Refining a nanobody against yeast proteasome subunit beta type-1

The target is subunit beta type-1 of the Saccharomyces cerevisiae proteasome, the complex that degrades unwanted cellular proteins.

Target sequence: TSIMAVTFKDGVILGADSRTTTGAYIANRVTDKLTRVHDKIWCCRSGSAADTQAIADIVQYHLELYTSQYGTPSTETAASVFKELCYENKDNLTAGIIVAGYDDKNKGEVYTIPLGGSVHKLPYAIAGSGSTFIYGYCDKNFRENMSKEETVDFIKHSLSQAIKWDGSSGGVIRMVVLTAAGVERLIFYPDEYEQL

The site is a helical surface. One stretch presents Ile58, Tyr61, His62, Leu65, Tyr66, Gln69 and Tyr70, and another presents Val81 and Leu85 beside the polar Glu84, Glu88 and Asn89.

Starting nanobody: EVQLVESGGGLVQPGGSLRLSCAASGFTLRRYDMGWFRQAPGQEREFVALILGIIDPTDYSDSAKGRFTISRDNAKNTVYLQMNSLKPEDTGVYFCAARSLLRRLPPGKPFQYWGQGTQVTVSS

Predicted starting complex, target first:
């Protein structure tokens, strides 16, 4: 699994590969690892597919009830619910989660929640087995306040390299763009991203 | 051991008010979803109110909306149900229930822990 989220000038973009494995076996080559928990609050899922899907479902339910009483939750509020679930049950979970969201006050935000259930706010985050191959590239090439096009290219290049070197990553590159204008889904096939 | 002890039930006239308490022990209340259920004689237990852990959103049955308020006091490890404008139809045994939001994952499962209940009777 290779996942990332990147803040940029107009908001935040989440990106992921699409491969799910059971051991060496490819169980799904078109998995959607980008999961909505609220209109403009999404997560990237790594680790156990069952664990991370169950966590996202619980968070979505919490945020739905929260919204009906208090209005739109902040990205930080969503991250705190993820963190409590991951931290308090870490011995029974395999979940590495990146939370990304947009609101007009705070703009794009990224929170990463690694397996131990700590939480870190970052300008961008990478996770999953494939992330080990792209730390240096991302550190060198990330800039604050990139354009949408620059951010899409940054994520595409990063995930292309992660997919190339990580046997557990592959398939299509999926992205979700969160801005004031709304939510946009993007998909990139191997014939495009393998040429990078 | 996890225990839930309800109190505050009794006899009240229609239009009256009553406050139920549920004292929890054996766990940290903040990290649990807490609910109130009621059961009239000869009927199945029905949902009344819910307060979720962590960020405390609440939900109510249609019959409770606007009349009942669930709340929690994490310092006292206690959940409350404030019942106003009581009707004879509200008569029954009220149960406090708890579930860990961290248990087993998937969501929406029956509550794991139940109190013994407290009787509420609304009659003239």
């Amino acid at each position: 699994t290779s996942i990332m989220a990147v803040t940029f000038k107009d908001g935040v973009i989440l990106g992921a590969d699409s491969r799910t494995t059971t051991g060496a076996y490819i169980a799904n080559r078109v998995t959607d690892k980008l999961t909505r928990v609220h209109d403009k609050i999404w997560c990237c899922r790594s680790g156990s597919a069952a664990d991370t899907q169950a966590i996202a479902d619980i968070v979505q339910y919490h945020l739905e009830l929260y919204t009906s009483q208090y209005g739109t939750p902040s990205t930080e509020t969503a991250a705190s619910v993820f963190k409590e679930l991951c931290y308090e049950n870490k011995d029974n979970l395999t979940a590495g989660i990146i939370v990304a969201g947009y609101d007009d006050k705070n703009k794009g935000e990224v929170y990463t929640i690694p397996l131990g259930g700590s939480v870190h706010k970052l300008p961008y985050a990478i996770a999953g087995s494939g992330s080990t191959f792209i730390y240096g590239y991302c550190d060198k090439n990330f800039r604050e306040n990139m354009s949408k096009e620059e951010t899409v290219d940054f994520i595409k290049h990063s995930l292309s390299q992660a997919i190339k070197w990580d046997g557990s990553s592959g398939g299509v590159i999926r992205m979700v763009v969160l801005t004031a204008a709304g939510v946009e889904r993007l998909i990139f096939y191997p014939d495009e991203y393998e040429q990078l | 051991e996890v225990q839930l002890v309800e109190s505050g039930g009794g006899l009240v006239q229609p239009g009256g008010s009553l406050r139920l308490s549920c004292a929890a022990s054996g766990f940290t209340l903040r990290r649990y979803d807490m609910g109130w259920f009621r059961q009239a004689p000869g009927q199945e237990r029905e949902f009344v109110a819910l307060i979720l852990g962590i960020i405390d959103p609440t939900d109510y049955s249609d019959s409770a909306k606007g009349r009942f308020t669930i709340s929690r006091d994490n310092a006292k490890n206690t959940v409350y149900l404030q019942m106003n404008s009581l009707k004879p139809e509200d008569t029954g045994v009220y149960f406090c229930a708890a579930r860990s939001l961290l248990r087993r994952l998937p969501p929406g499962k029956p509550f794991q822990y139940w109190g013994q209940g407290t009787q509420v009777t609304v009659s003239s």

Each chain is numbered sequentially, without an antibody numbering scheme. The nanobody's CDR2 loop covers much of the hydrophobic surface, CDR1 pairs arginines with the glutamates, and CDR3 contributes leucines. Every structure and change in binding here comes from prediction, not measurement. Each step mutates the incumbent, the best design so far.

The first step is L101I/R104Y/Q112A in CDR3. Leu101 rests against the target's Leu85, while Arg104 and Gln112 have no lasting contact. The combination is predicted to be neutral and is set aside. Ile101 reaches target Glu88 as well as Leu85, and Tyr104 lies against target Ile58 and Tyr61. CDR2 gains contacts but loses a backbone hydrogen bond to target Tyr70, so gains and losses may cancel.

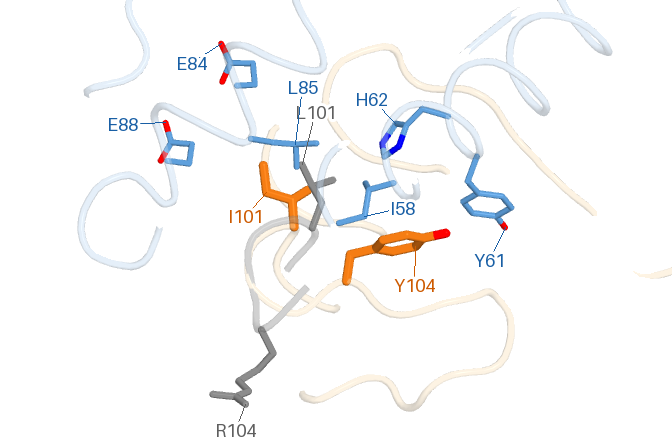
L101I and R104Y near target Ile58, Tyr61, Leu85 and Glu88, with old side chains gray, new ones orange and target residues blue. Dashes in these pictures mark polar contacts in a single prediction; some don't hold up in repeat predictions, and the text doesn't count them.

Next, P57K replaces a CDR2 proline nestled against target Leu65 and Tyr66. The predicted effect is strongly negative, and the proline stays. No reliable bound structure emerges, but a flexible, charged lysine is plausibly a poor substitute for a compact ring on a hydrophobic patch.

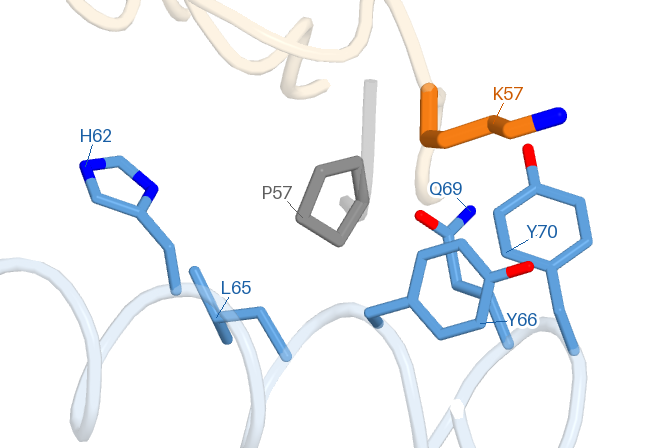
P57K beside target His62, Leu65 and Tyr66.

D56G/L101I/G108P alters two loops. The Asp56 backbone hydrogen-bonds to target Tyr70, Leu101 touches target Leu85, and Gly108 has no stable partner. The calculation strongly disfavors the set, which is discarded. The nanobody cannot be placed with confidence, and this step alone cannot assign blame. Adding glycine or proline changes the shapes a backbone prefers, so a loop may be distorted.

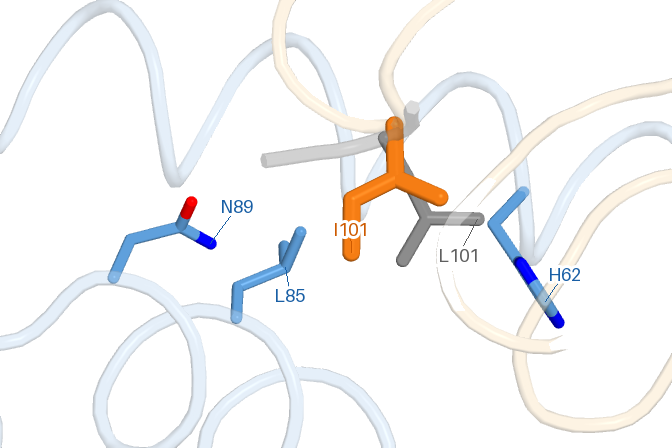
L101I with target His62, Leu85 and Asn89.

L102Y enlarges a CDR3 leucine that contacts target Leu85 and Asn89. Predicted binding is essentially unchanged, so the starting design remains the incumbent. The tyrosine additionally covers target Glu84 and Glu88 and hydrogen-bonds to the Glu84 backbone. The cost of stripping water from these polar groups may offset the added contact.

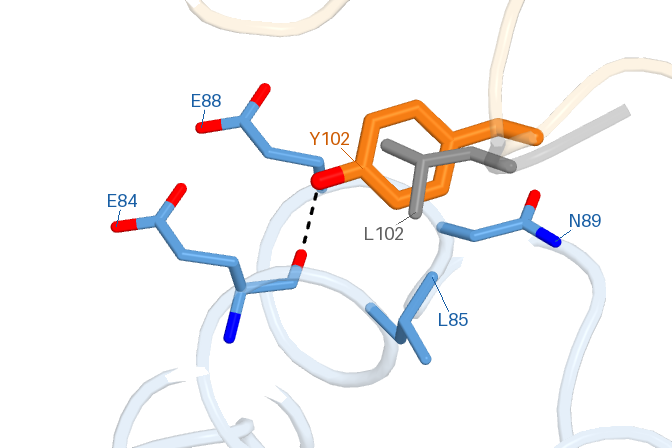
L102Y among target Glu84, Leu85, Glu88 and Asn89.

D33N/I55L/R104Y changes a residue in each loop. Asp33 grazes target His62, Ile55 sits against target Tyr66, Thr77 and Val81, and Arg104 has no persistent contact. The set is predicted to improve binding and becomes the incumbent. Asn33 has no steady partner, Leu55 only brushes its surroundings, and Tyr104 meets target Ile58 and Tyr61. The binder's Ile54 gains packing against target His62 and Leu85, plus a backbone hydrogen bond to His62. A better-seated CDR2 may contribute, but no single mutation can be credited, and R104Y also belongs to the earlier neutral combination.

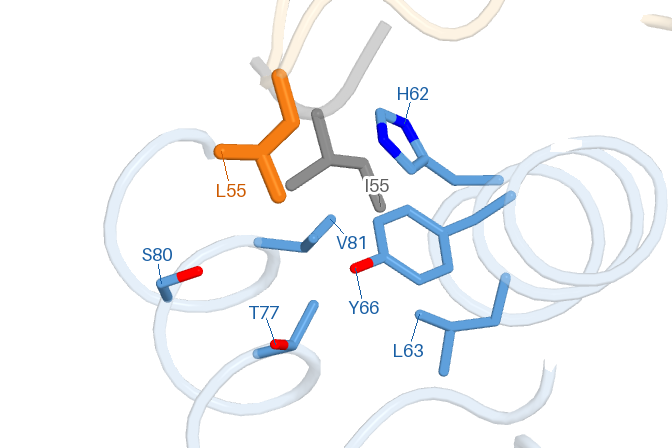
I55L near target Tyr66, Thr77, Ser80 and Val81.

The following step is I54S/T58Y/L102I. Ile54 lies among target His62, Val81, Glu84 and Leu85, Thr58 hydrogen-bonds to target Gln69, and Leu102 now touches target Asn89 and Leu93. These mutations are predicted to be highly deleterious and are dropped. The bound arrangement is too uncertain to read contacts from. Trading a well-surrounded isoleucine for a small polar serine is one plausible cause, though the other changes may contribute.

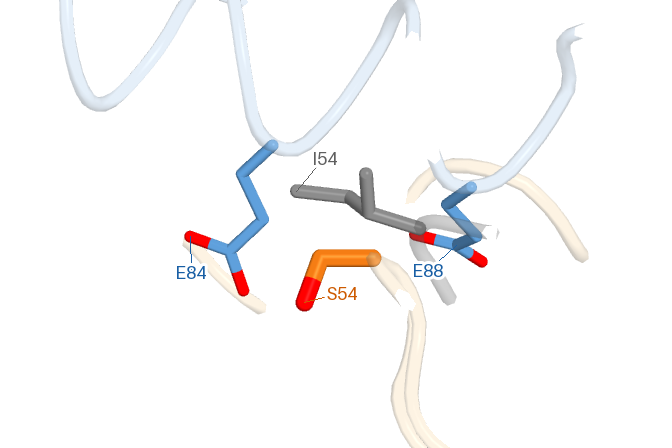
I54S near target Glu84 and Glu88, with the old binder laid onto the new pose.

R99A shortens a CDR3 arginine that makes no sustained contact with the target. The predicted effect is positive, and the alanine is carried forward. It has no steady contact either, but the binder's Tyr104 now reaches target Asp57. The benefit is probably indirect, perhaps because removing a bulky, charged side chain lets the loop settle differently.

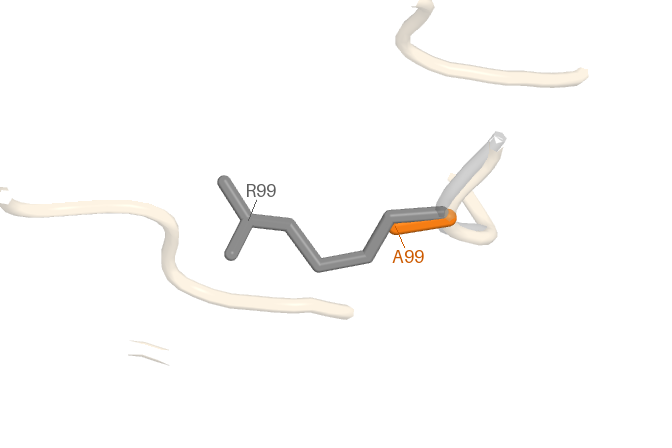
R99A, with no target residue close enough to draw.

R31H/I54R/T58N replaces Arg31, which forms a salt bridge with target Glu88, along with Ile54 on the target's Val81 and Leu85 patch and Thr58 at target Gln69. The calculation disfavors this variant by a wide margin, and the incumbent stands. No dependable pose is found. Both variants that make position 54 polar fare badly, consistent with a need for hydrophobicity, but both also alter Thr58 and another contact residue.

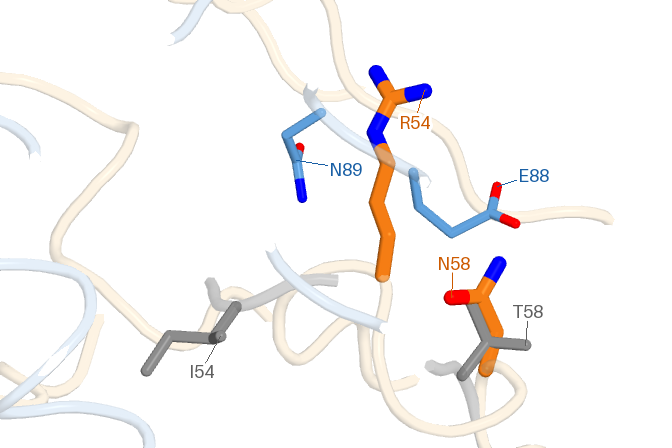
I54R and T58N with target Glu88 and Asn89, the old binder superimposed on the new pose.

D56G now comes alone, at a point where Asp56 only skims target Gln69 and Tyr70. It is predicted to be beneficial and joins the incumbent. Gly56 hardly meets the target, but neighboring Leu55 settles against target His62 and Val81, while the binder's Ile54 gives up its packing on His62. Glycine may permit a turn that seats the leucine better. A mutation from a rejected combination can thus be worth testing separately.

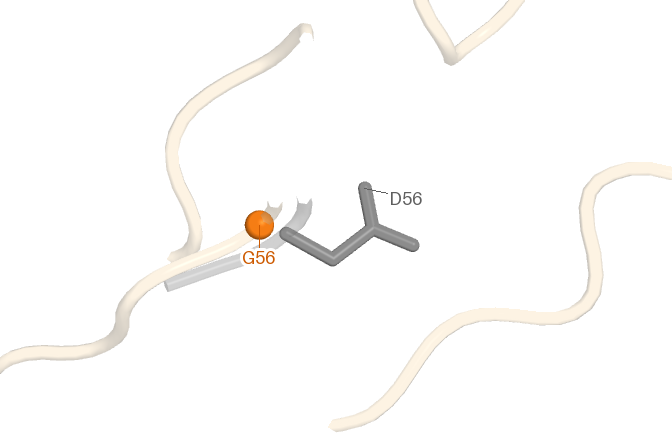
D56G, with no target residue within drawing distance.

L101I, also alone, moves the branch point of the side chain touching target Leu85. The mutation is predicted to be neutral and is not kept. Isoleucine makes the same contact, suggesting that either shape serves. Suspicion for the D56G/L101I/G108P result now falls on G108P, although the incumbent has changed since that step.

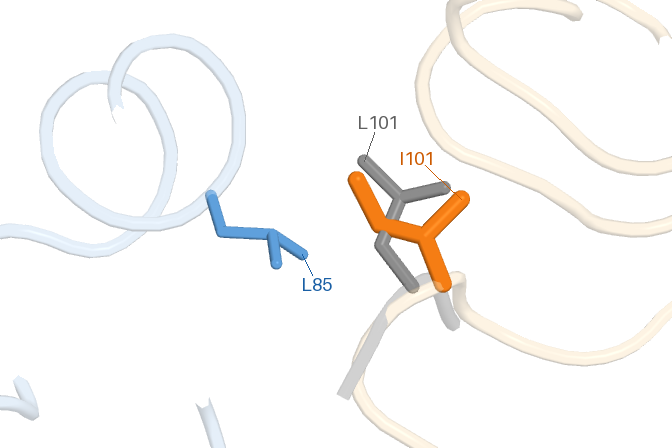
L101I beside target Leu85.

P107G removes a CDR3 proline with no regular target contact. The calculation slightly favors it, and it is adopted. Glycine makes no such contact either, so the contacts do not explain this small gain.

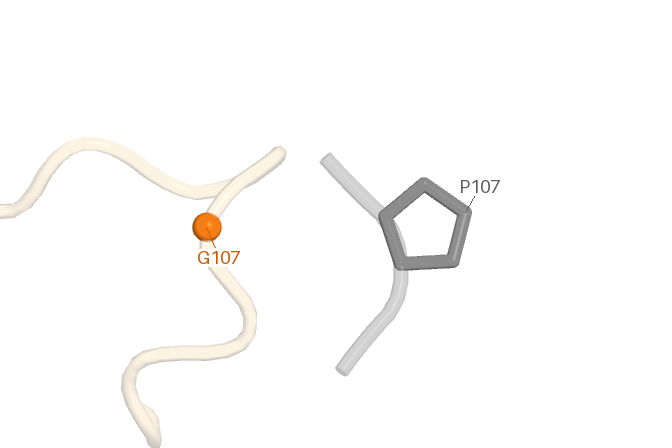
P107G, with the old binder overlaid on the new pose and no target residue near enough to show.

R30K exchanges the CDR1 arginine that forms a salt bridge with target Glu84 for another positive residue. Predicted binding stays about the same, and arginine is retained. Lys30 holds no steady contact, which suggests that this bridge contributes little, as is common for charge pairs exposed to water.

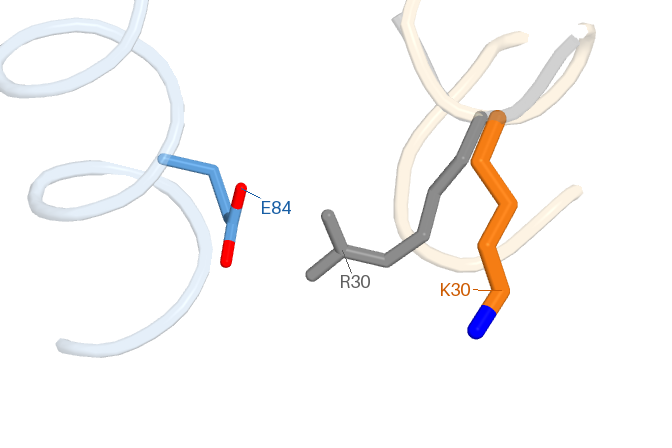
R30K near target Glu84.

R30S/G53A/P106R changes that same arginine, together with Gly53, which lightly touches target His62, and Pro106, which leans on target Tyr61. The set is predicted to impair binding severely and is rejected. Ser30 and Ala53 have no stable contacts, and Arg106 only grazes Tyr61. Despite new backbone hydrogen bonds from CDR2, the binder's Arg31, Leu52 and Leu55 lose packing against target Glu88, Tyr61 and His62, respectively. Given the R30K result, this wider loosening seems a likelier cause than the missing salt bridge alone.

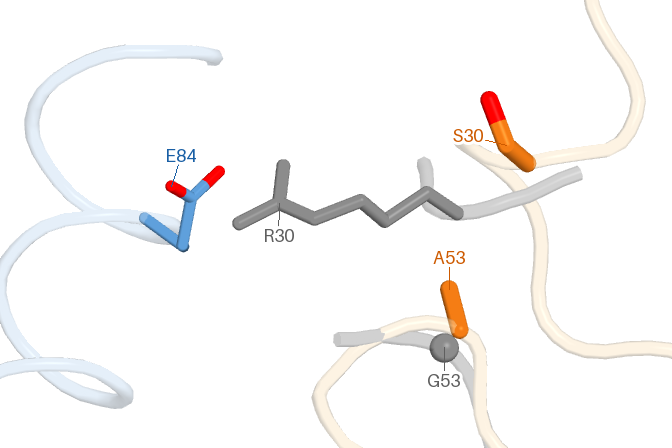
R30S and G53A with target Glu84.

L52M alters a CDR2 leucine lying across target Tyr61, His62 and Leu65. The predicted effect is neutral, leaving the incumbent in place. Methionine keeps the same partners, while small contact gains elsewhere accompany the loss of binder Ile54's packing on target Leu85. A hydrophobic side chain of similar size appears sufficient here.

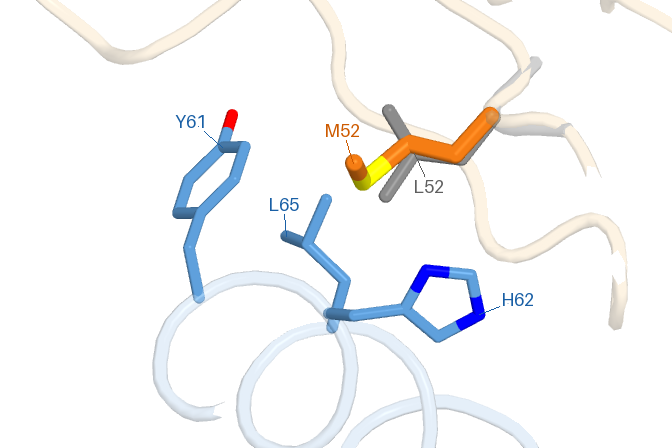
L52M against target Tyr61, His62 and Leu65.

P106R by itself replaces the proline resting on target Tyr61. It is predicted to be mildly deleterious, so proline remains. The arginine forms a salt bridge with target Asp57, which apparently does not repay the lost ring packing or rigidity. This small penalty suggests that the large one for R30S/G53A/P106R involves the other mutations or their combination.

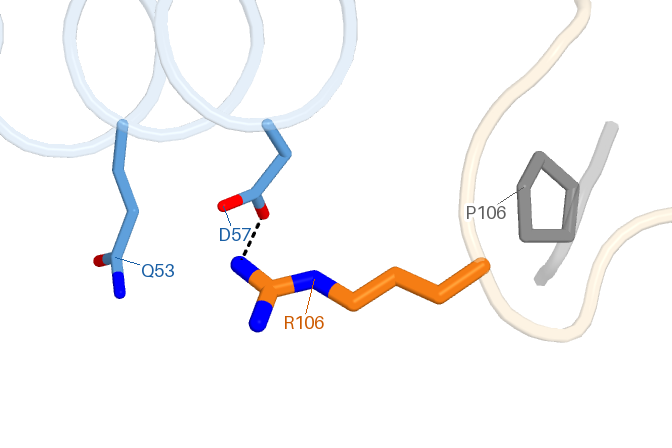
P106R near target Gln53 and Asp57, with the old binder laid onto the new pose.

P57I returns to the CDR2 proline, which now contacts target His62, Leu65 and Tyr66. The predicted effect is large and negative, and the mutation is discarded. Isoleucine still touches Leu65 and Tyr66, but binder Leu55 loses target His62 and Tyr66, and binder Thr58 loses a hydrogen bond to target Gln69. Since both lysine and isoleucine fare poorly, proline probably matters for shaping the loop as well as for its nonpolar surface.

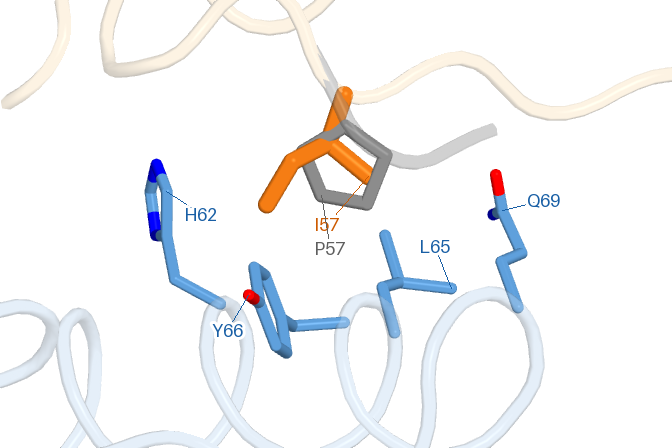
P57I with target His62, Leu65, Tyr66 and Gln69.

L102Y recurs on the current incumbent, where Leu102 touches only target Asn89. Again it is predicted to be neutral and is left out. Tyrosine spreads over target Ile58, Leu85 and Asn89 and hydrogen-bonds to the backbone of Leu85 and Asn89. Such bonds may simply replace those made with water.

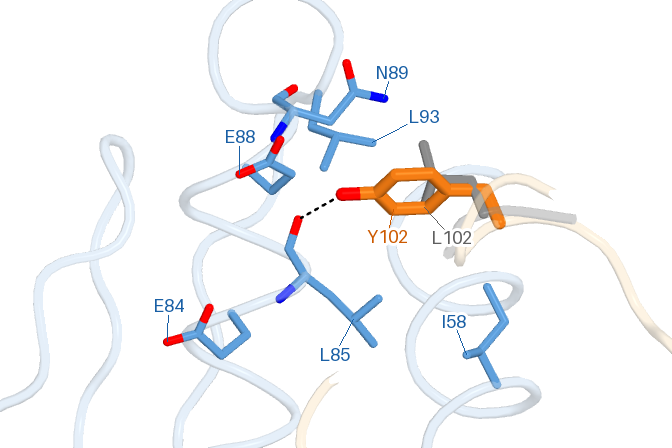
L102Y among target Ile58, Leu85, Asn89 and Leu93.

T58H replaces the threonine that hydrogen-bonds to target Gln69 through backbone and side chain. The mutation is predicted to impair binding and is not adopted. Histidine preserves the bonding and adds packing on Gln69, but binder Arg30 loses its salt bridge, and binder Arg31 and Leu55 lose packing on target Glu88 and His62. The larger ring may shift the nanobody, trading a local gain for a poorer overall fit.

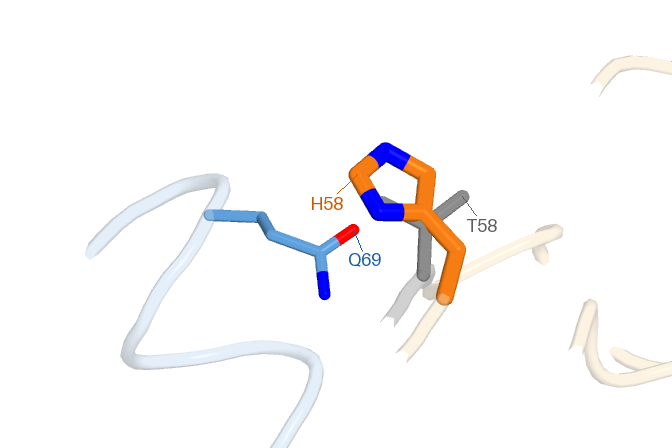
T58H beside target Gln69.

The best design carries D33N/I55L/D56G/R99A/R104Y/P107G. It is predicted to bind far better than the starting nanobody, and its interface is modelled with confidence.

Final nanobody: EVQLVESGGGLVQPGGSLRLSCAASGFTLRRYNMGWFRQAPGQEREFVALILGILGPTDYSDSAKGRFTISRDNAKNTVYLQMNSLKPEDTGVYFCAAASLLRYLPGGKPFQYWGQGTQVTVSS

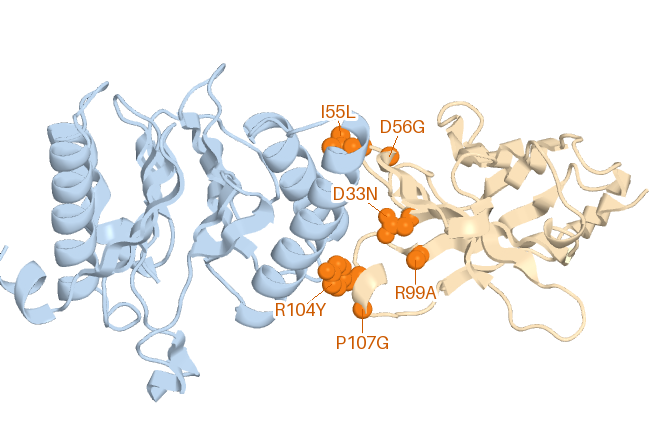
The whole final complex, with the target pale blue, the binder pale orange and side chains that differ from the start as orange spheres.

The predictions favor a binder built around a hydrophobic CDR2. Its leucine or methionine at 52 covers target Tyr61, His62 and Leu65, its Ile54 and Leu55 cover the surface around target Val81, and its Pro57 rests on target Leu65 and Tyr66. Glycine is preferred to aspartate at binder position 56, and the small, polar Thr58 suits target Gln69. Around this core, binder Arg31 pairs with target Glu88, Tyr104 and Pro106 meet target Tyr61, and leucine or isoleucine at 101 meets target Leu85. Small residues are favored at binder position 99 and, slightly, at 107, while lysine at 30 and tyrosine at 102 are merely tolerated.

The calculations argue against replacing the binder's Pro57 or enlarging its Thr58 and, less certainly because the evidence comes from combinations, against a polar residue at 54 or proline at 108. They tend to reward keeping the loops well seated over adding hydrogen bonds or salt bridges.